# Antibody Fv mutations against an archaeal diadenosine tetraphosphate hydrolase

Target, diadenosine tetraphosphate hydrolase from Archaea: MDNCLFCGIVEERIPAYKIYEDNKHIAILDIYPAVRGQSLVLPKKHHGSYVFEMKEDDYVALMVASRNVAKLTDDKLRSLRTCMVMEGMEVNHAHIKLYPIYEVLTNIASGTIDLNKYPGHINTKHGERMSESELEKVLVKFK

Starting Fv, numbered sequentially along each chain: VH: DVQLQQSGAELVRPGASVKLSCKASGYDISIVFLHWVKQTPVHGLEWIGAILPGAGYTAYSQKFKGKATKTADKSSSTAYMELRSLTSEDSAVYYCTIKESGEIDEDYWGQGTLVTVSS VL: DIVMTQSPKSMSMSVGERVTLSCKASENILNSLSWYQQKPEQSPKLLIYGASNRYTGVPDRFTGSGSATDFTLTLSSVQAEDLADYYCGQDLKWPRTFGAGTKLELK

Modelled complex:
């Protein structure tokens, strides 16, 4: 789609910091990250941003890609885990937001989180624009 | 020019197993869901399940869990479906199919494999 | 599972007549409805996708319409090569489900 930001990124008309690609998806760094290494996983085909209305084939494929990117992120950035958010209120192209969590969570073995040490809430409010040099430092860790 | 070529007709005894194949030419099956569909006069078209070979993901209709097993060989672009513990109710034509959603759908069906289970 | 109900079960027509086939879904499937044509000893062939879009090579006498739960396939002027079984199918949710079909026969 010519007027879609994410279609423009997929077609390389708009530059982005790509950390993952398969035949159907890419993942890119968020340039307004709330946390270091925050990323977006999106299908190359244009789908509307309300992911729960996607045909199941496309939905499942996107979820599998998102899991792959989350695992890659934890490995490369040494996060404790990655949280996943599906919002879609800004760009009408399907995407999954990934938020790496770096805080140490005690007592995870029992399936509980020490709330005093967990940073609390995923906040979808944009962070400040990260400089190109800082984005490149993060990108290099995925190479 | 995409083509799904399925293996030939099978005549099998009750209790046996059969492994059906679906070879894609002109298409990389590792990147898409490949679906299997059963057709009988009594039940019509019934979805068996799907496989996404590049991710190792499989899903099955509840009716076919334990009956059907799907695998794929990415290097040969071939999907397989094994049917086990065959009964006369498994006599059917079995199709492999690929359908990609988008502004213009891509839709490919194999020619079908007839399986006949006779006592 | 989403039940797809087709009507009529069969229809006898003369060449040149207008034909209307119905497909109803048991729940809202948005526009994720396809129509297939199947001739004897052949696989299904896609005619219509997304409820109303003609697939490549499908003649313009085939028209799909409807949304949500009620869908229609119309042949404006039936030709001899159109005599076949017609199926609707939904691919919004797994399991994919199909109607029981409509047989179009020559009078």
């Amino acid at each position: 789609m010519d007027n879609c930001l994410f279609c423009g990124i997929v077609e390389e008309r708009i530059p982005a910091y790509k950390i993952y690609e398969d035949n159907k998806h890419i993942a890119i760094l968020d340039i307004y990250p709330a946390v270091r290494g925050q990323s977006l996983v999106l299908p190359k085909k244009h789908h509307g941003s309300y992911v729960f209305e996607m045909k199941e084939d496309d939905y499942v494929a996107l979820m599998v890609a998102s899991r792959n990117v989350a695992k890659l992120t934890d490995d490369k950035l040494r996060s404790l885990r990655t949280c996943m958010v599906m919002e879609g209120m800004e760009v009408n192209h399907a995407h999954i937001k990934l938020y790496p969590i770096y805080e140490v969570l005690t007592n995870i073995a029992s399936g509980t989180i020490d709330l005093n040490k967990y940073p609390g809430h995923i906040n979808t409010k944009h962070g400040e624009r990260m400089s190109e040099s800082e984005l490149e430092k993060v990108l290099v860790k995925f190479k | 020019d995409v083509q799904l070529q399925q293996s030939g007709a099978e005549l099998v005894r009750p209790g046996a197993s059969v492994k059906l194949s679906c070879k894609a030419s002109g298409y990389d099956i590792s990147i898409v869901f490949l679906h299997w569909v059963k057709q009988t006069p009594v039940h019509g078209l019934e979805w068996i399940g799907a496989i996404l070979p590049g991710a190792g993901y499989t899903a099955y209709s509840q009716k076919f869990k334990g009956k059907a097993t799907k695998t794929a060989d990415k290097s040969s672009s071939t999907a397989y479906m094994e049917l086990r513990s065959l009964t006369s109710e498994d006599s059917a034509v079995y199709y492999c199919t690929i359908k990609e959603s988008g502004e213009i759908d891509e839709d490919y069906w194999g020619q079908g494999t007839l399986v006949t289970v006779s006592s | 599972d989403i039940v797809m109900t087709q009507s009529p079960k069969s229809m006898s027509m003369s060449v040149g007549e207008r034909v209307t086939l119905s497909c109803k879904a048991s729940e809202n499937i948005l526009n994720s409805l396809s129509w297939y044509q199947q001739k004897p000893e052949q696989s299904p062939k896609l005619l219509i996708y997304g409820a109303s879009n003609r697939y490549t090579g499908v003649p313009d006498r085939f028209t799909g319409s409807g949304s949500a739960t009620d869908f229609t396939l119309t042949l404006s002027s039936v030709q001899a090569e159109d005599l076949a079984d017609y199926y609707c199918g939904q691919d919004l949710k797994w399991p994919r489900t199909f109607g029981a079909g409509t047989k179009l026969e020559l009078k």

Every structure and binding outcome here comes from computation, and none has been measured.

## The light chain near target Glu53 to Glu56

Trial 1 makes light-chain S32L, replacing a serine that grazes target Lys55. The variant is far inferior by the score, so the starting design remains the baseline, the best design so far. No reliable complex is predicted. Leucine may be too bulky and nonpolar to sit beside this lysine.

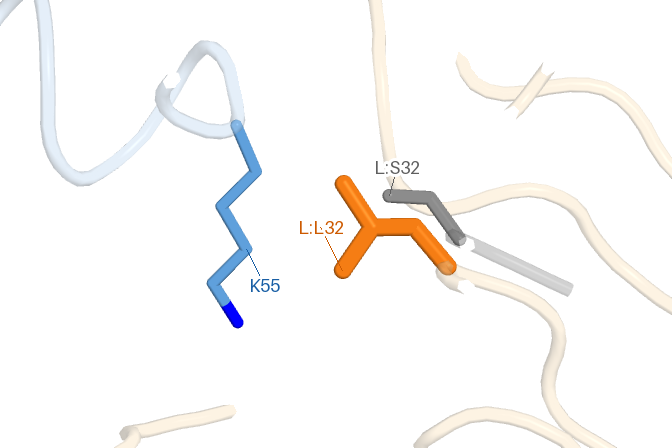
Light-chain S32L near target Lys55, with the old side chain in gray, the new one in orange and the target in blue. Each close-up shows one of several predicted models, with close polar atoms joined by dashes; the text counts only contacts that most of the models share.

Trial 2 combines heavy-chain D28Q + G102S with light-chain S32T + D91N. The first three original residues lightly touch target Asn23, Lys45 and Lys55, respectively, while light-chain Asp91 lies against Lys55 in a salt bridge. The set is predicted to diminish binding greatly and is dropped. The Fv cannot be placed with confidence. Removing the charge of Asp91 is a plausible cause, though it is not tested alone.

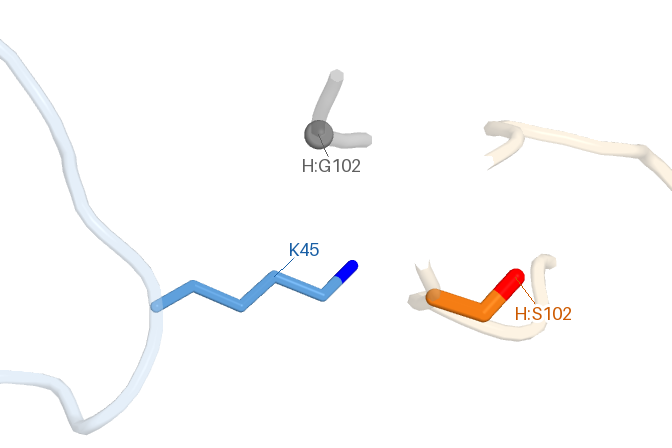
Heavy-chain G102S near target Lys45, with the variant laid onto the baseline's pose.

Trial 3 joins heavy-chain G102Q to light-chain L30N + L92N. Heavy-chain Gly102 skims target Lys45, light-chain Leu30 rests on target Glu53, and light-chain Leu92 shares a backbone-to-backbone hydrogen bond with target Glu56. By the score the result is far inferior, and the baseline stays. With no dependable pose, contacts cannot explain why, although replacing a glycine and two leucines could reshape the loops.

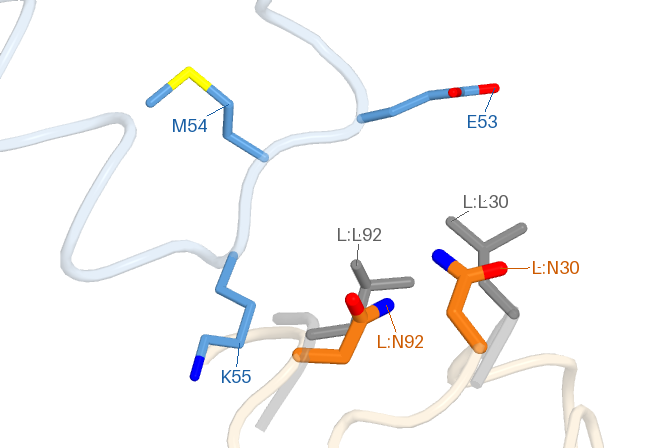
Light-chain L30N + L92N with target Glu53, Met54 and Lys55.

## Heavy-chain loops facing the target's lysines

Trial 4 makes heavy-chain I31G in CDR-H1, where the isoleucine presses against target loop residues Asn23 and Lys24. The mutation is predicted to boost binding and enters the baseline. Gly31 only brushes those residues, but heavy-chain Val32 and Glu100 now settle against Lys24, while heavy-chain Ser101 loses a backbone hydrogen bond to target Lys45. Removing the branched side chain probably lets nearby residues fit Lys24 more closely.

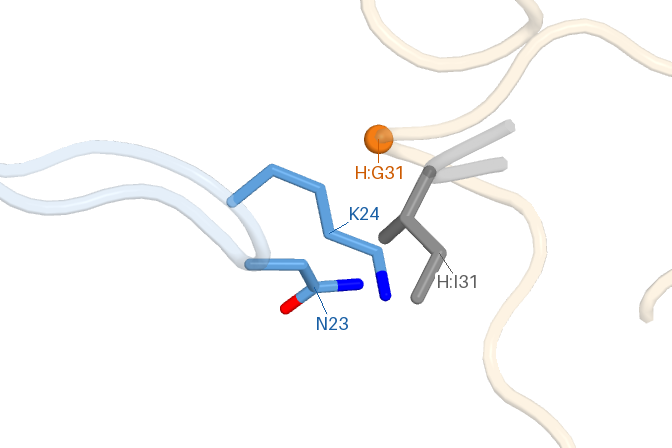
Heavy-chain I31G beside target Asn23 and Lys24.

Trial 5 tests heavy-chain I104D in CDR-H3, at an isoleucine in marginal contact with target Lys45. The score is about level, and the mutation is not kept. Aspartate also only grazes Lys45, so the added charge apparently finds no salt bridge in this setting.

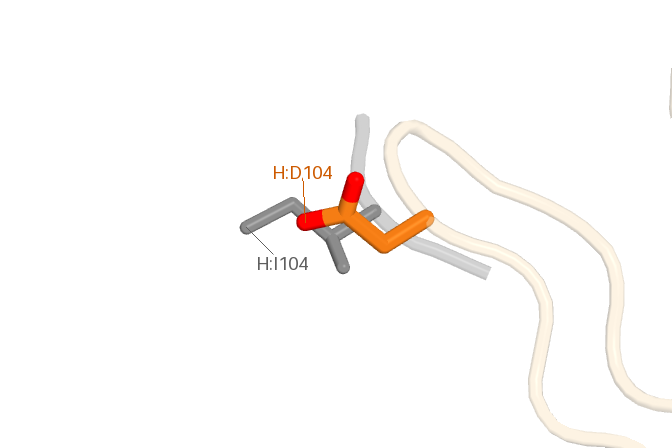
Heavy-chain I104D, with no target residue close enough to be drawn.

Trial 6 introduces heavy-chain G54D + K99R + S101D. Gly54 has no stable target contact, Lys99 sits near the like charge of target Lys55, and Ser101 touches and hydrogen-bonds to that lysine. Superior by the score, this variant becomes the baseline. Heavy-chain Asp101 forms a salt bridge with Lys55 and a backbone hydrogen bond to target Lys45, while Asp54 and Arg99 make no lasting target contact. Trading repulsion for attraction at Lys55 is the likely benefit, but the mutations' shares cannot be separated.

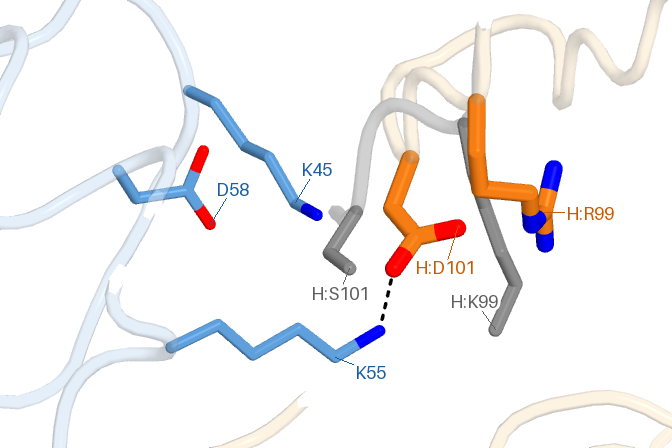
Heavy-chain K99R + S101D with target Lys45, Lys55 and Asp58.

## The target helix from Glu56 to Val64 and its flanks

Trial 7 combines heavy-chain G31R + Y57F + E100V with light-chain K93D. In the heavy chain, Gly31 brushes target Asn23 and Lys24, Tyr57 covers target Val60 and Val64, and Glu100 makes a salt bridge with Lys24. Light-chain Lys93 just reaches target Glu56. The combination is predicted to diminish binding sharply and is discarded. No trustworthy pose emerges. Restoring bulk at heavy-chain position 31, with a positive charge near Lys24, is one possible cause.

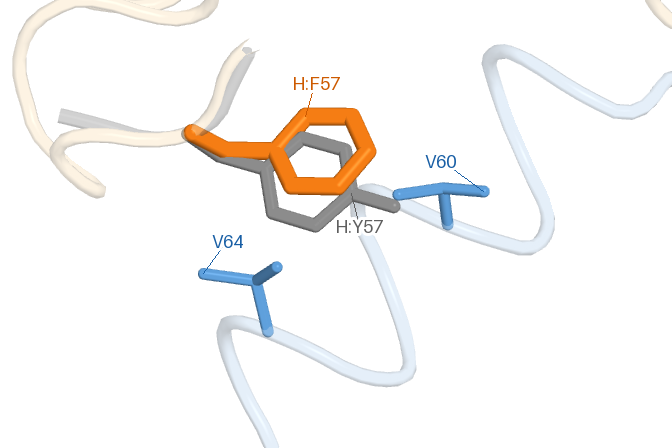
Heavy-chain Y57F near target Val60 and Val64, with the variant laid onto the baseline's pose.

Trial 8 makes heavy-chain A55P + Y57F + D101S and light-chain R96F. Heavy-chain Ala55 grazes target Val64, Tyr57 lies on target Val60 and Val64, and Asp101 bonds to target Lys45 and Lys55. Light-chain Arg96 forms a salt bridge with target Asp57. The variant is inferior by the score, so the baseline holds.

Heavy-chain Pro55 now rests on Val64, Phe57 keeps only Val60, and Ser101 offers just a hydrogen bond to Lys55. That lysine gains contact with light-chain Leu92 but also lies near the positive heavy-chain Arg99. Light-chain Phe96 hardly reaches Asp57. Poorer charge pairing may outweigh the new packing.

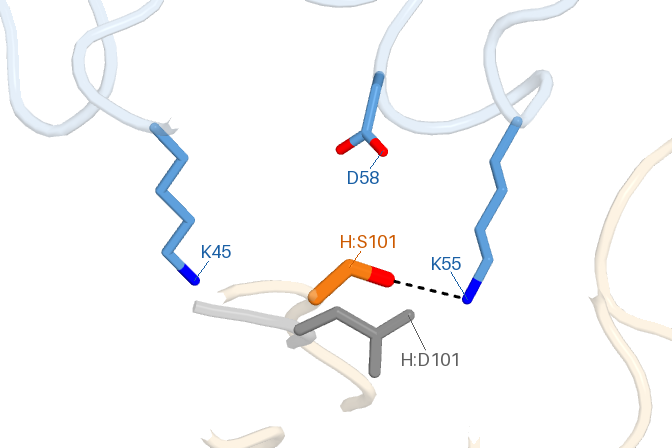
Heavy-chain D101S with target Lys45, Lys55 and Asp58.

Trial 9 pairs heavy-chain Y57L + D101Q with light-chain L30F. Beforehand, the tyrosine covers target Val60 and Val64, the aspartate engages target Lys45 and Lys55, and the leucine meets target Glu53. These mutations are predicted to diminish binding by a wide margin and are left behind. Heavy-chain Leu57 misses Val64, and Gln101 keeps the backbone bond to Lys45 but holds Lys55 by a hydrogen bond and packing, without a salt bridge. Light-chain Phe30 still meets Glu53. Lost charge and reduced helix coverage could both contribute.

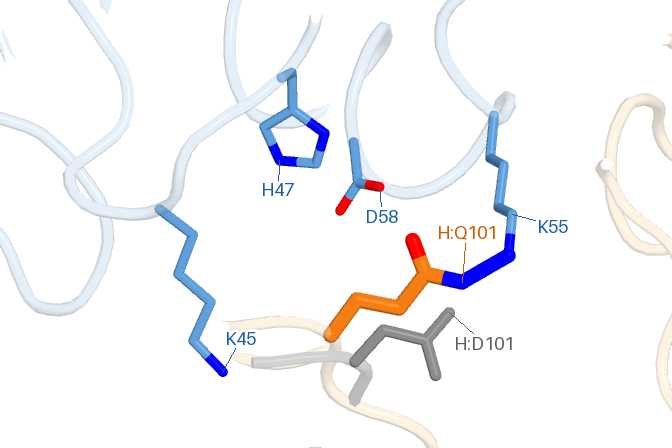
Heavy-chain D101Q with target Lys45, His47, Lys55 and Asp58.

Trial 10 tests heavy-chain H35Y + L52W with light-chain K93H. Heavy-chain His35 hydrogen-bonds to target Asp57 and Leu52 skims target Val64, while light-chain Lys93 grazes target Glu56. The score marks the variant as inferior, and it is not adopted. Heavy-chain Tyr35 keeps the hydrogen bond, Trp52 spreads over target Ala61 and Val64, and light-chain His93 stays peripheral. Heavy-chain Asp101 now lies near the negative target Asp58. The larger rings may shift the fit unfavorably, but the contacts give no clear explanation.

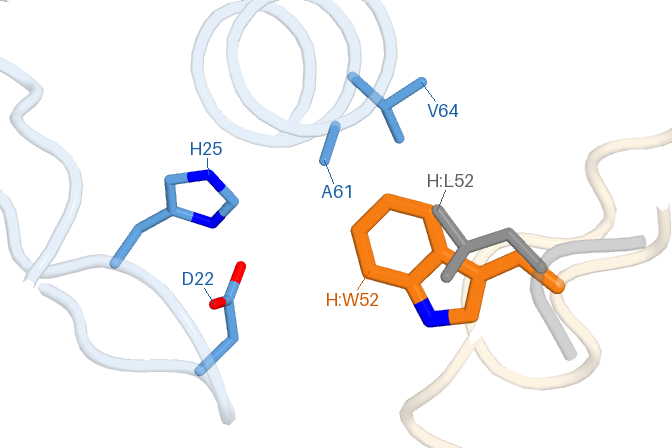
Heavy-chain L52W with target Asp22, His25, Ala61 and Val64.

## CDR-H1 and CDR-H3 around target Lys24

Trial 11 combines heavy-chain I29L + E100Q + I104D with light-chain R96F. Neither isoleucine has a stable target contact in the baseline. Heavy-chain Glu100 forms a salt bridge with target Lys24, as light-chain Arg96 does with target Asp57. The set is predicted to boost binding, and all four mutations carry forward.

Heavy-chain Asp104 now makes salt bridges with target Lys24 and Lys45, Gln100 leans on Lys24, and Leu29 stays off the target. Heavy-chain Asp28 gains packing and a backbone hydrogen bond with target Asn23, and Ser30 meets target Asp22. Light-chain Phe96 lies against Asp57, while light-chain Leu30 leaves target Glu53. Closer seating of CDR-H1 may explain the gain. Context seems to matter, since I104D alone is neutral in trial 5 and R96F belongs to an inferior set in trial 8.

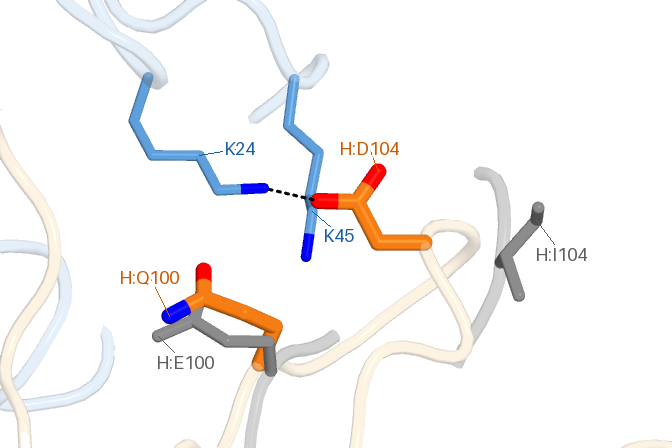
Heavy-chain E100Q + I104D with target Lys24 and Lys45.

Trial 12 makes heavy-chain D28Y + G31R + D101S + E103D. Asp28 holds target Asn23, and Gly31 lightly touches target Asp22, Lys24, His25 and Ala61. Asp101 forms salt bridges with target Lys45 and Lys55 despite nearby Asp58, and Glu103 brushes Lys45. Far inferior by the score, the variant is set aside.

Heavy-chain Arg31 gains a salt bridge to Asp22 and a backbone hydrogen bond to Lys24, but Tyr28 nearly lets go of Asn23, and Ser30 leaves Asp22 and bonds differently to Asn23. Heavy-chain Ser101 contacts Lys55 without a charge, Arg99 lies near that lysine, and Asp103 grazes target Met1 and His46. The arginine's gains probably cannot offset a disturbed CDR-H1 and lost lysine pairing.

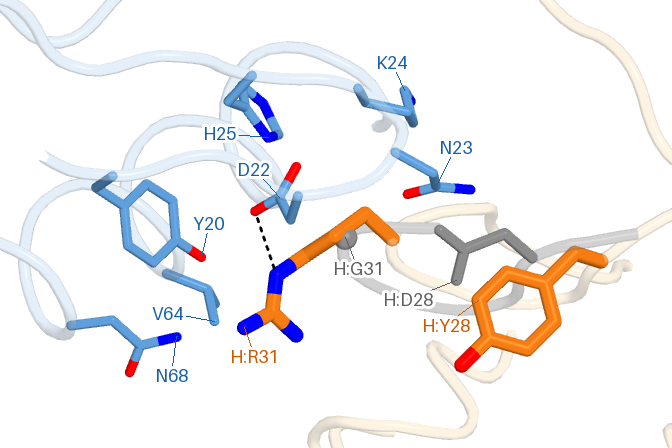
Heavy-chain D28Y + G31R with target residues including Asp22, Asn23, Lys24 and His25.

Trial 13 introduces heavy-chain Y27E + G31H + D104W. Tyr27 and Gly31 make glancing contacts around target Lys24, and Asp104 pairs with target Lys24 and Lys45. The mutations are predicted to diminish binding greatly, leaving the baseline in place. Heavy-chain Glu27 and Trp104 have no stable target contact. Heavy-chain His31 presses on target Asp22 and Asn23, and Asp28 adds a hydrogen bond to Asn23, but Ser30 loses its hold on both. Bulk at position 31 may again displace its neighbor.

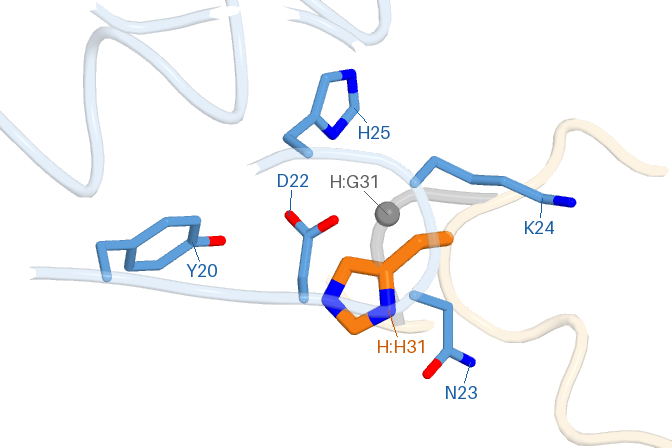
Heavy-chain G31H with target Tyr20 and Asp22 through His25.

Trial 14 makes heavy-chain D104M alone, replacing the aspartate that rests on target Lys45 and forms salt bridges with it and Lys24. Predicted binding is essentially unchanged, and Asp104 stays. Methionine still lies along Lys45, although the salt bridges vanish and heavy-chain Gln100 no longer leans on Lys24. Those bridges may add little net benefit, perhaps because pairing charges means stripping water from them.

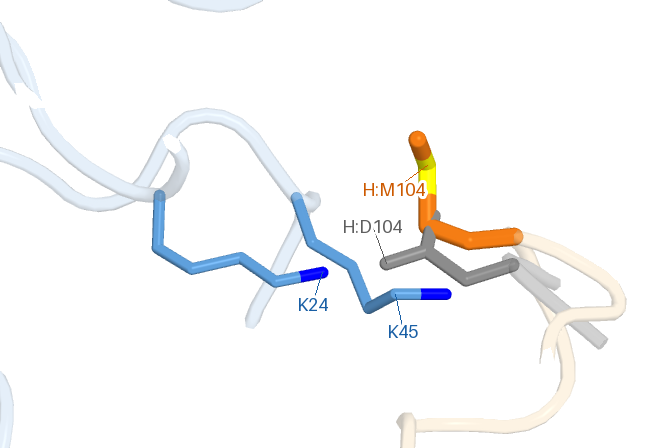
Heavy-chain D104M with target Lys24 and Lys45.

## The surroundings of target Asp57

Trial 15 joins heavy-chain S30D + F33L to light-chain D91G + L92F. Heavy-chain Ser30 touches target Asp22 and hydrogen-bonds to the Asn23 backbone, while Phe33 covers target Asp57, Val60 and Ala61. Light-chain Asp91 and Leu92 both lie against target Lys55, the former in a salt bridge and the latter also bonding to the target Glu56 backbone. By the score the variant is far inferior, and it is not kept.

Heavy-chain Asp30 and light-chain Phe92 retain only their backbone bonds, heavy-chain Leu33 reaches only Asp57, and light-chain Gly91 scarcely meets Lys55. Light-chain Ser32 settles against that lysine, and heavy-chain Asp104 loses its bridge to target Lys24. Thinner helix packing and the missing Asp91 charge are both plausible causes.

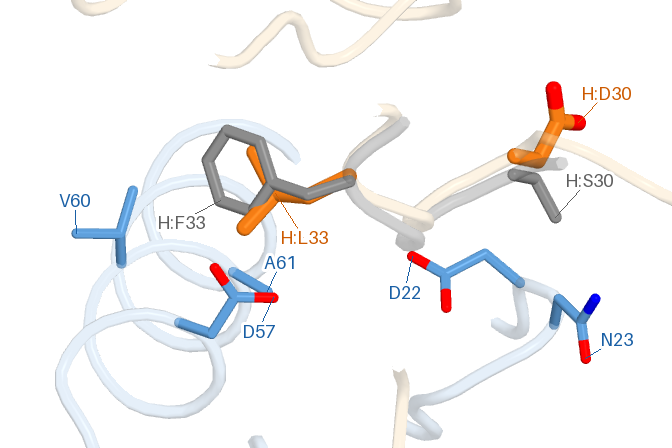
Heavy-chain S30D + F33L with target Asp22, Asn23, Asp57, Val60 and Ala61.

Trial 16 tests heavy-chain R99Y, at an arginine that grazes target Asp57. The variant roughly ties by the score, so the baseline stands. Tyrosine likewise only brushes Asp57, and heavy-chain Glu103 gains a salt bridge with target Lys45. Position 99 seems tolerant, probably because it has so little contact.

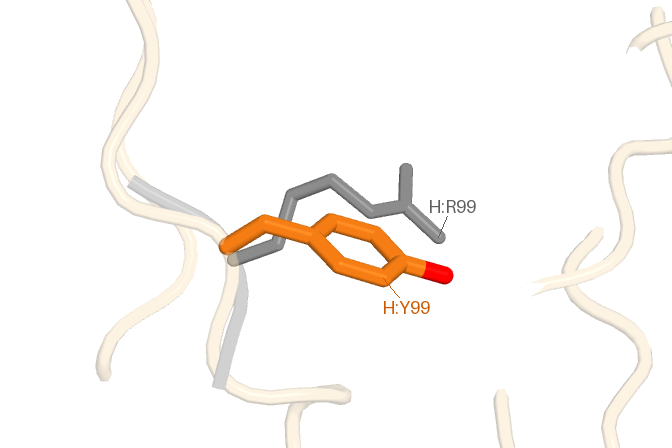
Heavy-chain R99Y, with no target residue near enough to be drawn.

## The interface as a whole

The best design is the baseline set in trial 11: VH: DVQLQQSGAELVRPGASVKLSCKASGYDLSGVFLHWVKQTPVHGLEWIGAILPDAGYTAYSQKFKGKATKTADKSSSTAYMELRSLTSEDSAVYYCTIRQDGEDDEDYWGQGTLVTVSS VL: DIVMTQSPKSMSMSVGERVTLSCKASENILNSLSWYQQKPEQSPKLLIYGASNRYTGVPDRFTGSGSATDFTLTLSSVQAEDLADYYCGQDLKWPFTFGAGTKLELK

It carries heavy-chain I29L + I31G + G54D + K99R + E100Q + S101D + I104D and light-chain R96F. It is far superior to the start by the score, and its interface is predicted with confidence.

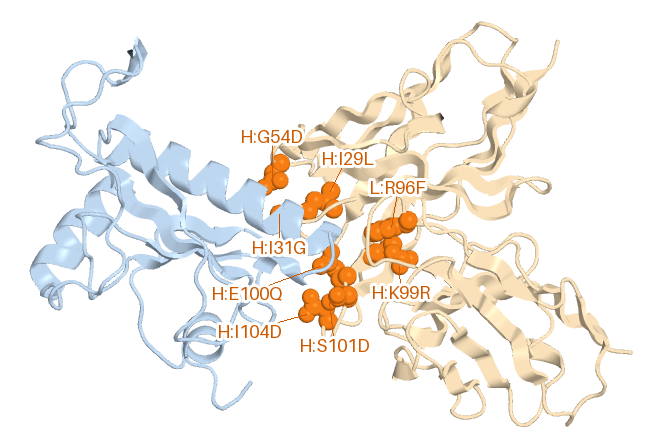
The whole final complex, with the target in pale blue, the binder in pale orange and side chains that differ from the start as orange spheres.

The predictions favor acidic partners for target Lys55, at heavy-chain Asp101 and light-chain Asp91. Every variant that removes either is inferior by the score, though always alongside other mutations. Charge appears less important at heavy-chain positions 100 and 104, where glutamine and methionine, respectively, are accommodated.

Along the target helix, the models favor aromatic cover: heavy-chain Phe33 over Asp57, Val60 and Ala61, heavy-chain Tyr57 over Val60 and Val64, and light-chain Trp94 and Phe96 at Asp57. Heavy-chain His35 and light-chain Trp94 also hydrogen-bond to Asp57. None of these positions is tested alone, and Trp94 is never varied.

At target Asp22 to Lys24, the predictions favor a closely seated CDR-H1, with small polar heavy-chain Asp28 and Ser30 bonding to Asn23 and glycine at position 31, the only gain traced to a single mutation. They argue against bulk at heavy-chain position 31 or light-chain position 32 and, less directly, against swapping heavy-chain Phe33 or Tyr57 for leucine or neutralizing the acids beside target Lys55.